Mutations in a nanobody modelled against an anti-sigma-factor antagonist

The target was an anti-sigma-factor antagonist from Sphaerotilaceae, or possibly one domain of it.

Target sequence: MSHVFDLPGELTIFSAAETRTALLAWLGGLPAEPEQPIELDAGQVLDIDGAGVQLLCAFSALMSRQDRAWRLVSPGDTLIQRCRTAGLSAWIDRHAGPAGTEALS

Starting nanobody, numbered sequentially along the chain as the target is: QVQLQESGGGLVQAGGSLRLSCVASGRIYSSDIMVWFRQAPGKERKFVAAIQDGVTTYAESVKGRFTISRDNAKNTVHLQMNSLKPEDTAVYYCHSLTEDFEHQYWGKGTQVTVSS

The two are predicted to dock like this:
């Protein structure tokens, strides 16, 4: 029932498939119309590569397709910098926010 | 268009084993996510295990004791439950969802009761 999914400390090619499956299974357990926006808690993410960035982008596209509000909370400098290096500066600025703030869509 | 039917629940003593099965009556692709959830009386439904394209994931409380598997030829998903504890007592539900979340289905559930 929690609207918060905790991203793992490692979000890389070595963990992305398991993380993706866990995230999608978690989404399937949520109500169709949740009362709160979905939050991906990135506070524990210490390592991220291109596979991790692709996972986040795929999730964002899914949320947009399903018209579901969401936000990335507590992203650290490593995650932010990886997104900027991948050319996703506007994307990360749009979706990142402190916990409990309004969702950006 | 897809119906899911769980079976294999029952009463078992702590430390025992059960194997749950979920048979789908419609087309299920290997890329679809098959999930087991459980719900104890008066509590929220909780994630147990999931499988998609051979990739598995488990709730921490069941890691090392439960194994999810899939038989695509039989359109069936299994949950092997070993070293059962009274805390595992719940109705277990099979859930299927497509990767794009356009379609999802729930089974009716099967009761698992673990006595001490």
């Amino acid at each position: 029932m929690s609207h918060v999914f905790d991203l793992p400390g490692e979000l890389t090619i070595f963990s992305a498939a398991e993380t993706r499956t866990a995230l999608l299974a978690w989404l399937g357990g949520l109500p169709a119309e949740p009362e709160q926006p979905i939050e991906l808690d990135a506070g524990q993410v210490l390592d991220i590569d291109g596979a991790g960035v692709q996972l986040l982008c795929a999730f964002s596209a899914l949320m947009s397709r399903q018209d579901r509000a969401w936000r990335l909370v507590s992203p650290g400098d490593t995650l932010i910098q990886r997104c900027r290096t991948a050319g996703l500066s506007a994307w990360i600025d749009r979706h990142a926010g402190p916990a409990g703030t309004e969702a950006l869509s | 268009q897809v119906q899911l039917q769980e079976s294999g629940g029952g009463l078992v003593q702590a430390g025992g084993s059960l194997r749950l099965s979920c048979v789908a009556s419609g087309r299920i692709y290997s890329s679809d996510i098959m999930v087991w959830f459980r719900q104890a009386p008066g509590k929220e439904r909780k994630f147990v295990a999931a499988i998609q394209d051979g990739v598995t994931t488990y709730a921490e409380s069941v890691k090392g004791r439960f194994t999810i598997s899939r038989d695509n030829a039989k359109n069936t998903v299994h949950l092997q439950m070993n070293s059962l504890k009274p805390e595992d007592t719940a109705v277990y539900y099979c859930h299927s969802l497509t990767e794009d979340f356009e379609h999802q289905y729930w089974g009716k559930g099967t009761q698992v009761t673990v006595s001490s």

All structures and outcomes here were computed, and none was confirmed by experiment.

The first round put histidine in place of Leu97, in the binder's CDR3 loop, and the predicted grip on the target tightened greatly. Leucine had only grazed the target's Leu24 and Gly28. Histidine rested against Leu24 and formed a hydrogen bond to its backbone, suggesting that this spot suited a side chain able to meet polar main-chain atoms. Elsewhere, the binder's Arg45 lost its hydrogen bond to the backbone of target Gly29, and its Glu99 stopped packing against target Arg20. The mutation was kept, and this variant became the running best.

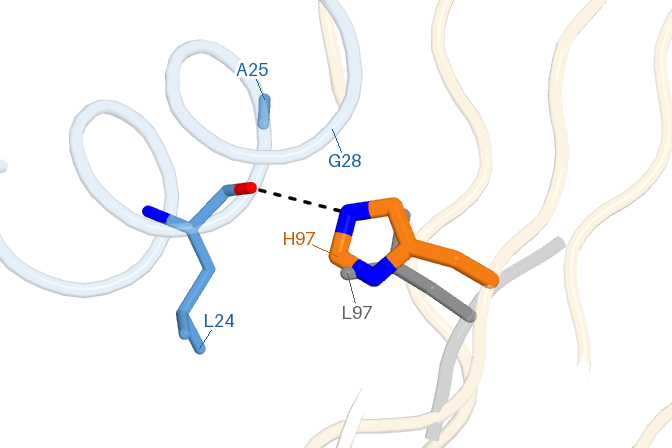
Histidine (orange) in place of the binder's Leu97 (gray), with the target's Leu24, Ala25 and Gly28 in blue. The close-ups each come from a single predicted structure, whose polar contacts are dashed; a bond that most other predictions lack is treated as absent in the text.

With asparagine in place of Thr56, in CDR2, the next variant looked in the model like neither a better nor a worse binder than the running best. Both small polar side chains merely brushed the target's Glu18, so there was probably little to gain or lose. A new contact between the binder's Phe37 and the target's Met1 brought no evident advantage, and threonine stayed.

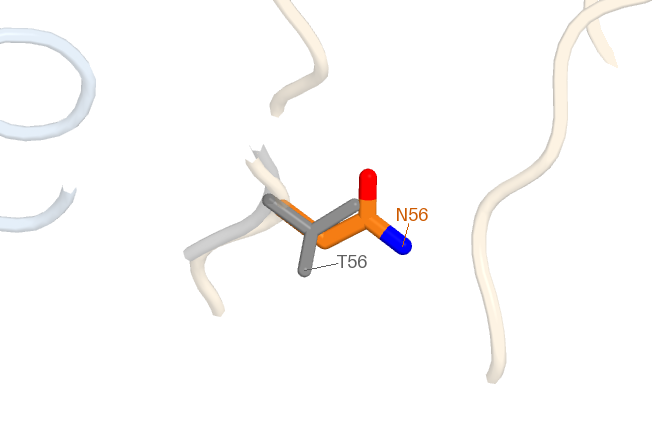
Asparagine in place of the binder's Thr56, with no target residue near enough to be drawn.

With tyrosine in place of Val35, in CDR1, interaction with the target was predicted to be strongly disfavoured. Valine had fitted against the target's Ala25, one small nonpolar side chain meeting another on the face of a helix. The tyrosine variant could not be placed reliably on the target, leaving no new contacts to interpret. Most likely the aromatic ring needed more room than this close approach allowed.

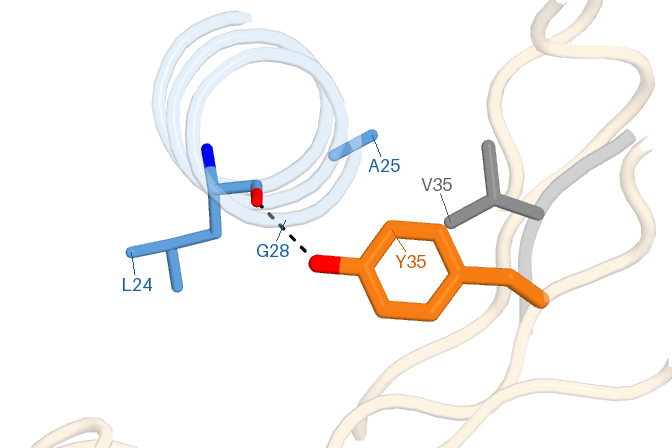
Tyrosine in place of the binder's Val35, with the target's Leu24, Ala25 and Gly28.

The binder bearing methionine in place of Val35 was predicted to stick to the target far worse than the running best. Methionine lay against the target's Leu24 instead of Ala25, and the whole binder shifted. Its Ile33 left target Ala25 and picked up Arg20, its Phe37 moved from target Gly29 to Ala25 and Gly28, and its Gln52 lost a hydrogen bond to target Arg20. Nonpolar character was evidently not enough, and the longer side chain seemed to push its neighbours out of register with the helix.

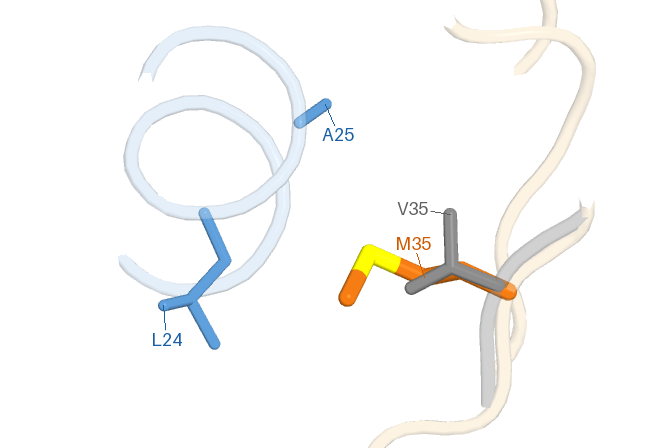
Methionine in place of the binder's Val35, with the target's Leu24 and Ala25 and the old binder laid onto the new pose.

When lysine in place of Val35 was assessed, the modelled binder fell far short of the running best. No dependable binding arrangement emerged to replace the one in which valine met the target's Ala25. Burying lysine's charge on a nonpolar patch would be costly, but length and bulk offered the simpler explanation, since uncharged tyrosine and methionine had also fared badly. Valine was retained.

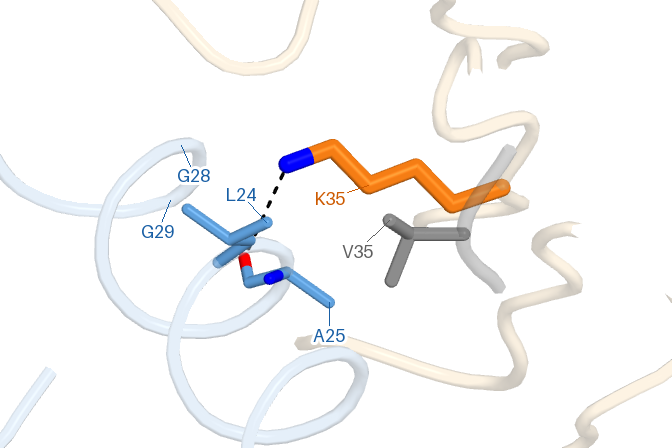
Lysine in place of the binder's Val35, with the target's Leu24, Ala25, Gly28 and Gly29.

If the binder took on methionine in place of Thr57, in CDR2, its engagement with the target was expected to be impaired. Threonine had sat against the target's Thr21 and Ala22, and methionine kept that contact while also reaching Glu18. The wider reach did not explain the decline. One possibility was that a long, flexible chain paid more to be held still than a compact, branched one. The mutation was dropped.

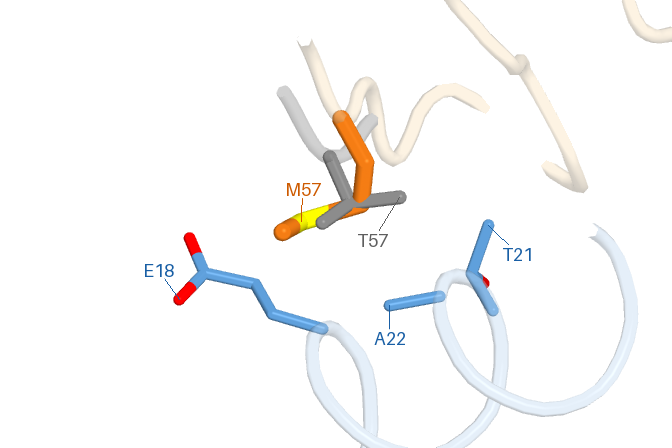
Methionine in place of the binder's Thr57, with the target's Glu18, Thr21 and Ala22.

With asparagine in place of Ala50, also in CDR2, the predicted grip on the target loosened sharply. Alanine had made only glancing contact with the target's Thr21 and Ala25, yet the variant yielded no trustworthy model of the complex. A residue that contributes little contact can still matter by leaving space, and the larger, polar amide may have kept the two surfaces from closing.

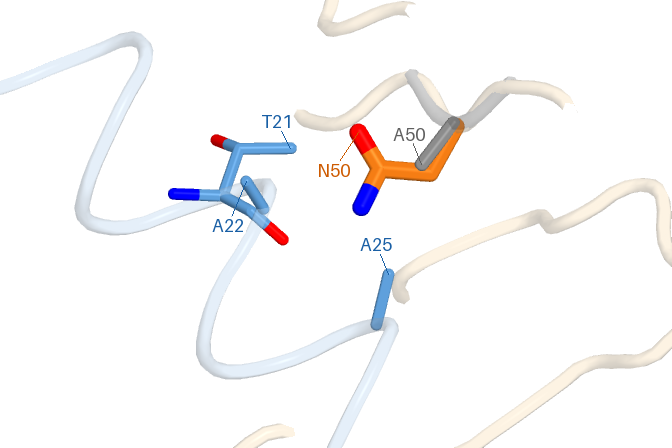
Asparagine in place of the binder's Ala50, with the variant laid onto the earlier pose beside the target's Thr21, Ala22 and Ala25.

The variant with glutamine in place of Ala50 looked, by prediction, like a much worse binder than the running best. Where alanine had lightly met the target's Thr21 and Ala25, the longer amide again left the binder without a convincing position. Both results fitted a cramped site, although they could not separate the cost of size from that of polarity. Alanine remained.

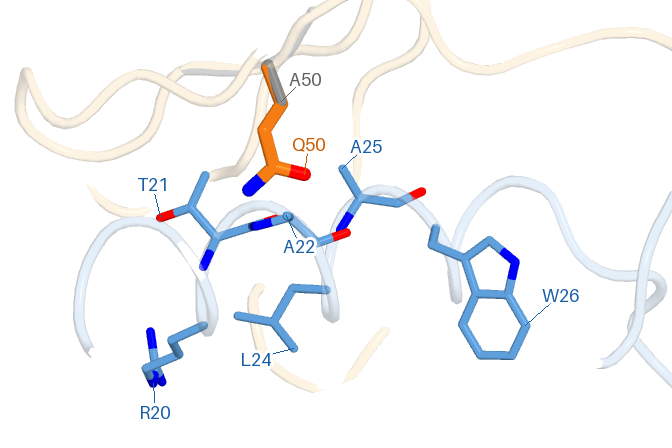
Glutamine in place of the binder's Ala50, with the variant laid onto the earlier pose beside target residues including Thr21, Leu24 and Ala25.

With asparagine in place of His97, the computed interaction with the target was essentially unaffected. Asparagine gave up histidine's packing and hydrogen bond at target Leu24 and only skimmed Gly28. Meanwhile, the backbone of the binder's Phe101 gained a hydrogen bond to the target's Gln66, which may have compensated. The bond to Leu24 therefore appeared dispensable, and the earlier gain over leucine may have owed more to polarity in general. Histidine stayed in the running best.

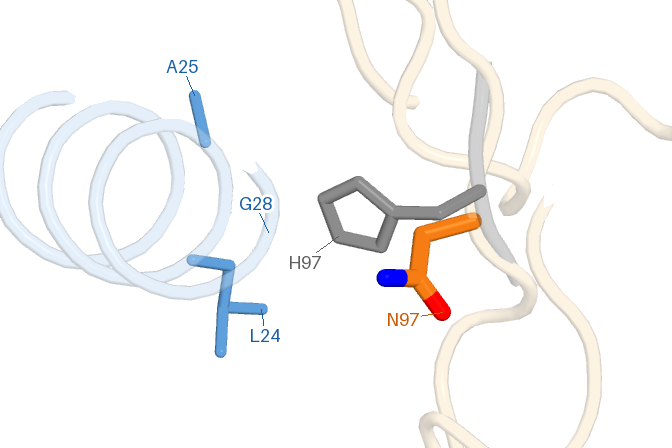
Asparagine in place of the binder's His97, with the target's Leu24, Ala25 and Gly28.

The binder bearing arginine in place of Gln52, in CDR2, was predicted to hold the target less well than the running best. Glutamine's neutral amide had formed hydrogen bonds to the target's Arg20 and Thr21, and the side chain had also leaned on Thr21. Arginine lost these interactions and brought its positive charge close to that of Arg20. Repulsion probably added to the cost of the missing bonds, and the mutation was set aside.

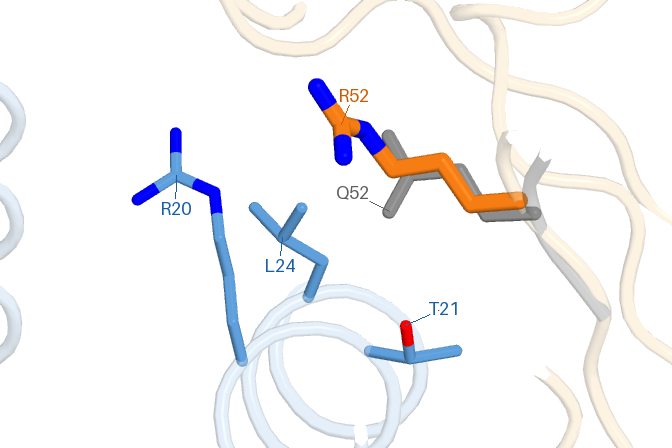
Arginine in place of the binder's Gln52, with the target's Arg20, Thr21 and Leu24.

Assessed with leucine in place of Ile33, in CDR1, the modelled binder performed like the running best. Isoleucine had covered the target's Leu24 and Ala25, and leucine did the same while also touching Thr21. The two have equal size and similar hydrophobicity, so this patch seemed indifferent to where the side chain branched. Isoleucine was left in place.

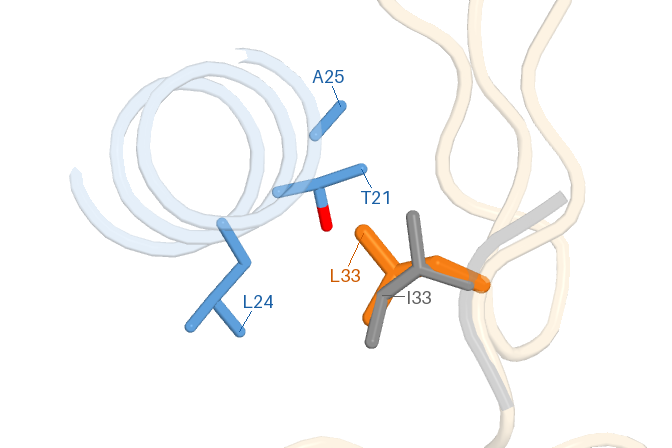
Leucine in place of the binder's Ile33, with the target's Thr21, Leu24 and Ala25.

If the binder took on proline in place of Ile51, in CDR2, its engagement was expected to be severely impaired. Isoleucine had scarcely reached the target's Thr21, so lost contact hardly explained why the variant had no reliable placement. Proline restricts the backbone and lacks an amide hydrogen, and it may have distorted the strand carrying the binder's Ala50 and Gln52. It was not adopted.

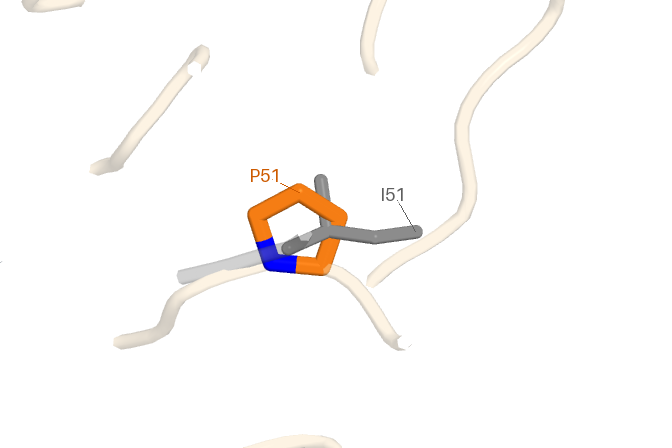
Proline in place of the binder's Ile51, with the variant laid onto the earlier pose and no target residue near enough to be drawn.

With valine in place of Thr57, the predicted grip on the target tightened. Valine preserved the packing against the target's Thr21 and Ala22 and added Glu18, while the binder's Phe37 gained contact with target Met1. Methionine had touched the same residues from this position and done worse, so shape probably mattered more than reach. Valine has nearly the outline of threonine, with a methyl replacing the hydroxyl, and likely offered the same compact fit with a less polar surface. This variant, carrying His97 and Val57, became the running best.

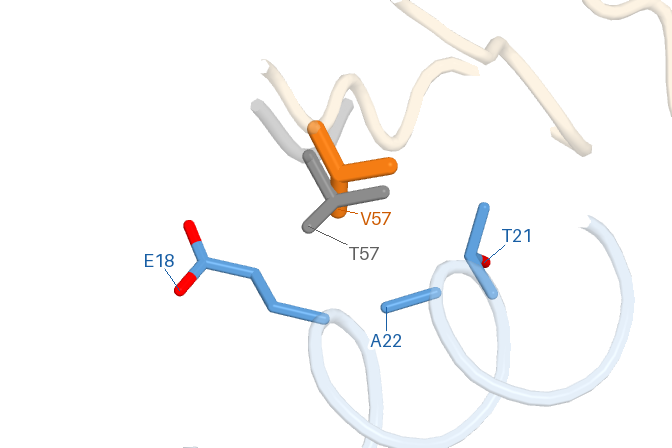
Valine in place of the binder's Thr57, with the target's Glu18, Thr21 and Ala22.

The variant with tryptophan in place of Gln52 looked in the model like a worse binder than the new running best. The indole ring lay against the target's Arg20 and Thr21 but reproduced neither of glutamine's hydrogen bonds to them. Tryptophan carries no charge, so this result and the one for arginine together pointed to those bonds as the valuable feature. Glutamine was kept.

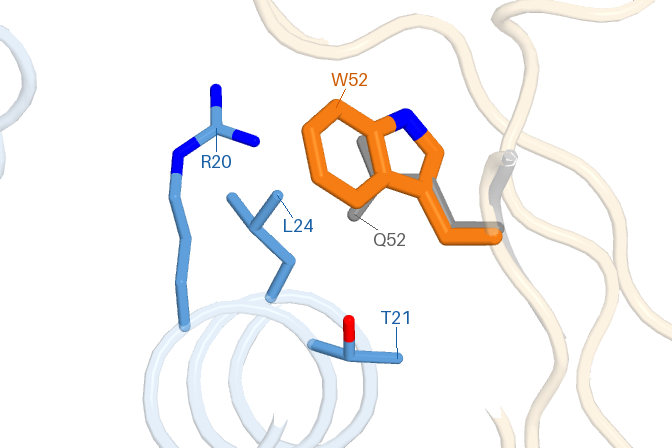
Tryptophan in place of the binder's Gln52, with the target's Arg20, Thr21 and Leu24.

With tyrosine in place of Phe101, in CDR3, interaction with the target was predicted to be heavily disfavoured. Phenylalanine had nestled among the target's Leu24, Leu27, Gly28, Leu62 and Gln66. Tyrosine kept all these neighbours and added hydrogen bonds to the backbone of Leu24 and Gly28, while the binder's Gln52 lost its bond to target Arg20. The contacts alone did not account for so large a decline. Burying a hydroxyl in this leucine-lined site may have cost more than the new bonds returned, and phenylalanine stayed.

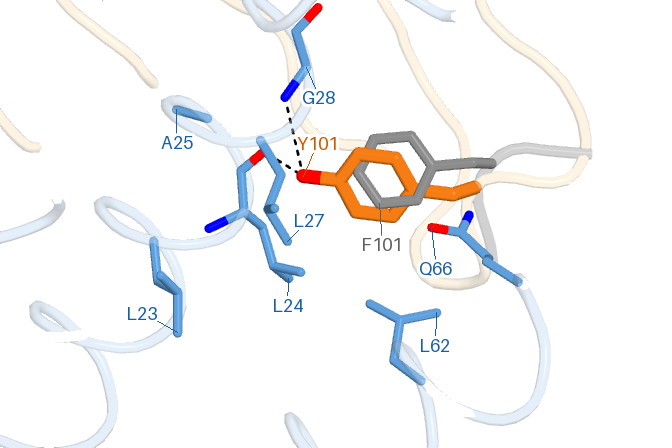
Tyrosine in place of the binder's Phe101, with target residues including Leu24, Leu27, Gly28, Leu62 and Gln66.

The binder bearing asparagine in place of Thr56, now alongside Val57, was predicted to stick to the target about as well as the running best. Threonine's faint touch on the target's Glu18 gave way to no consistent contact at all. As before, the position appeared peripheral to recognition, and the mutation was not carried forward.

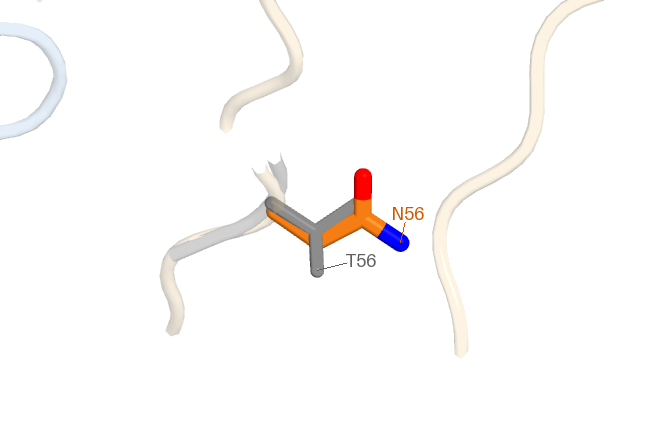
Asparagine in place of Thr56 in the binder carrying Val57, with no target residue near enough to be drawn.

When methionine in place of His97 was assessed, the modelled binder underperformed the running best. Methionine settled on the target's Gly28, giving up histidine's packing and backbone hydrogen bond at Leu24. The binder's Phe37 also lost contact with target Met1, and its Phe101 with target Gly28. Since nonpolar leucine and methionine both trailed histidine while asparagine matched it, a polar side chain seemed to suit this position. Histidine was retained.

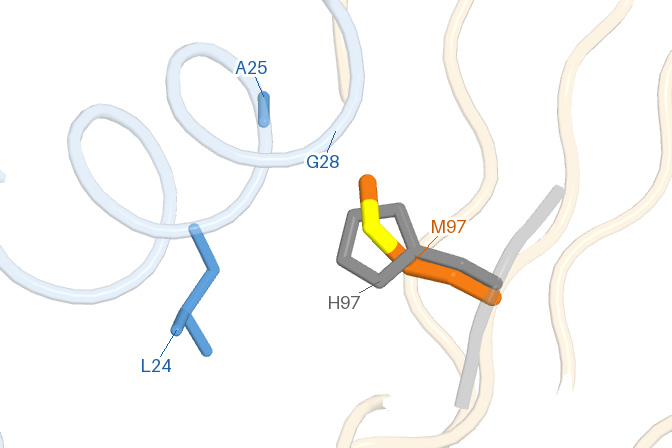
Methionine in place of the binder's His97, with the target's Leu24, Ala25 and Gly28.

The best design overall carried histidine in place of Leu97 and valine in place of Thr57. It was predicted to bind far better than the starting nanobody, although its modelled interface was only moderately certain.

Final sequence: QVQLQESGGGLVQAGGSLRLSCVASGRIYSSDIMVWFRQAPGKERKFVAAIQDGVTVYAESVKGRFTISRDNAKNTVHLQMNSLKPEDTAVYYCHSHTEDFEHQYWGKGTQVTVSS

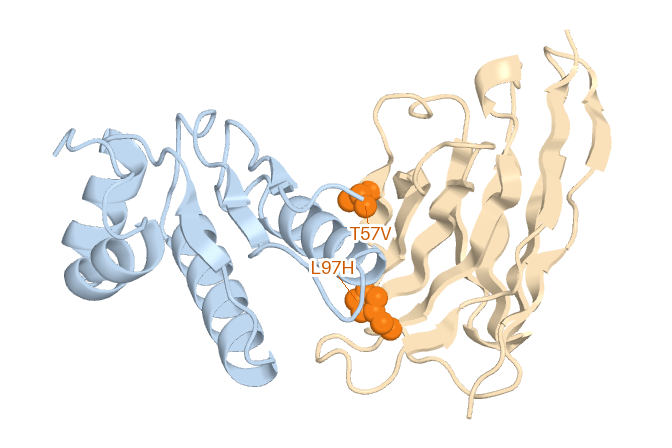
The whole final complex, with the target in pale blue, the binder in pale orange and the mutated side chains, Val57 and His97, as orange spheres.

The predictions favoured a binder that lay closely along the target's helix from Ala17 to Gly29, meeting its small side chains with compact residues. On the binder, that meant valine at 35 against target Ala25, alanine at 50, isoleucine or leucine at 33 over target Leu24 and Ala25, and valine at 57 against target Glu18, Thr21 and Ala22. They also favoured phenylalanine at 101 among the target's leucines, glutamine at 52 to bond with target Arg20 and Thr21, and a neutral polar residue, histidine or asparagine, at 97. Position 56 accepted threonine or asparagine. The binder's Glu99 formed a salt bridge with target Arg20, and its Phe37, Glu44, Phe47, Val55, His95 and Trp106 completed the modelled interface, but none of these was varied.

The predictions argued against larger side chains at binder positions 35 and 50, proline at 51, arginine or tryptophan at 52, methionine at 57, leucine or methionine at 97, and a ring hydroxyl at 101. On this surface, fitting size and polarity to each site appeared to matter more than adding contacts.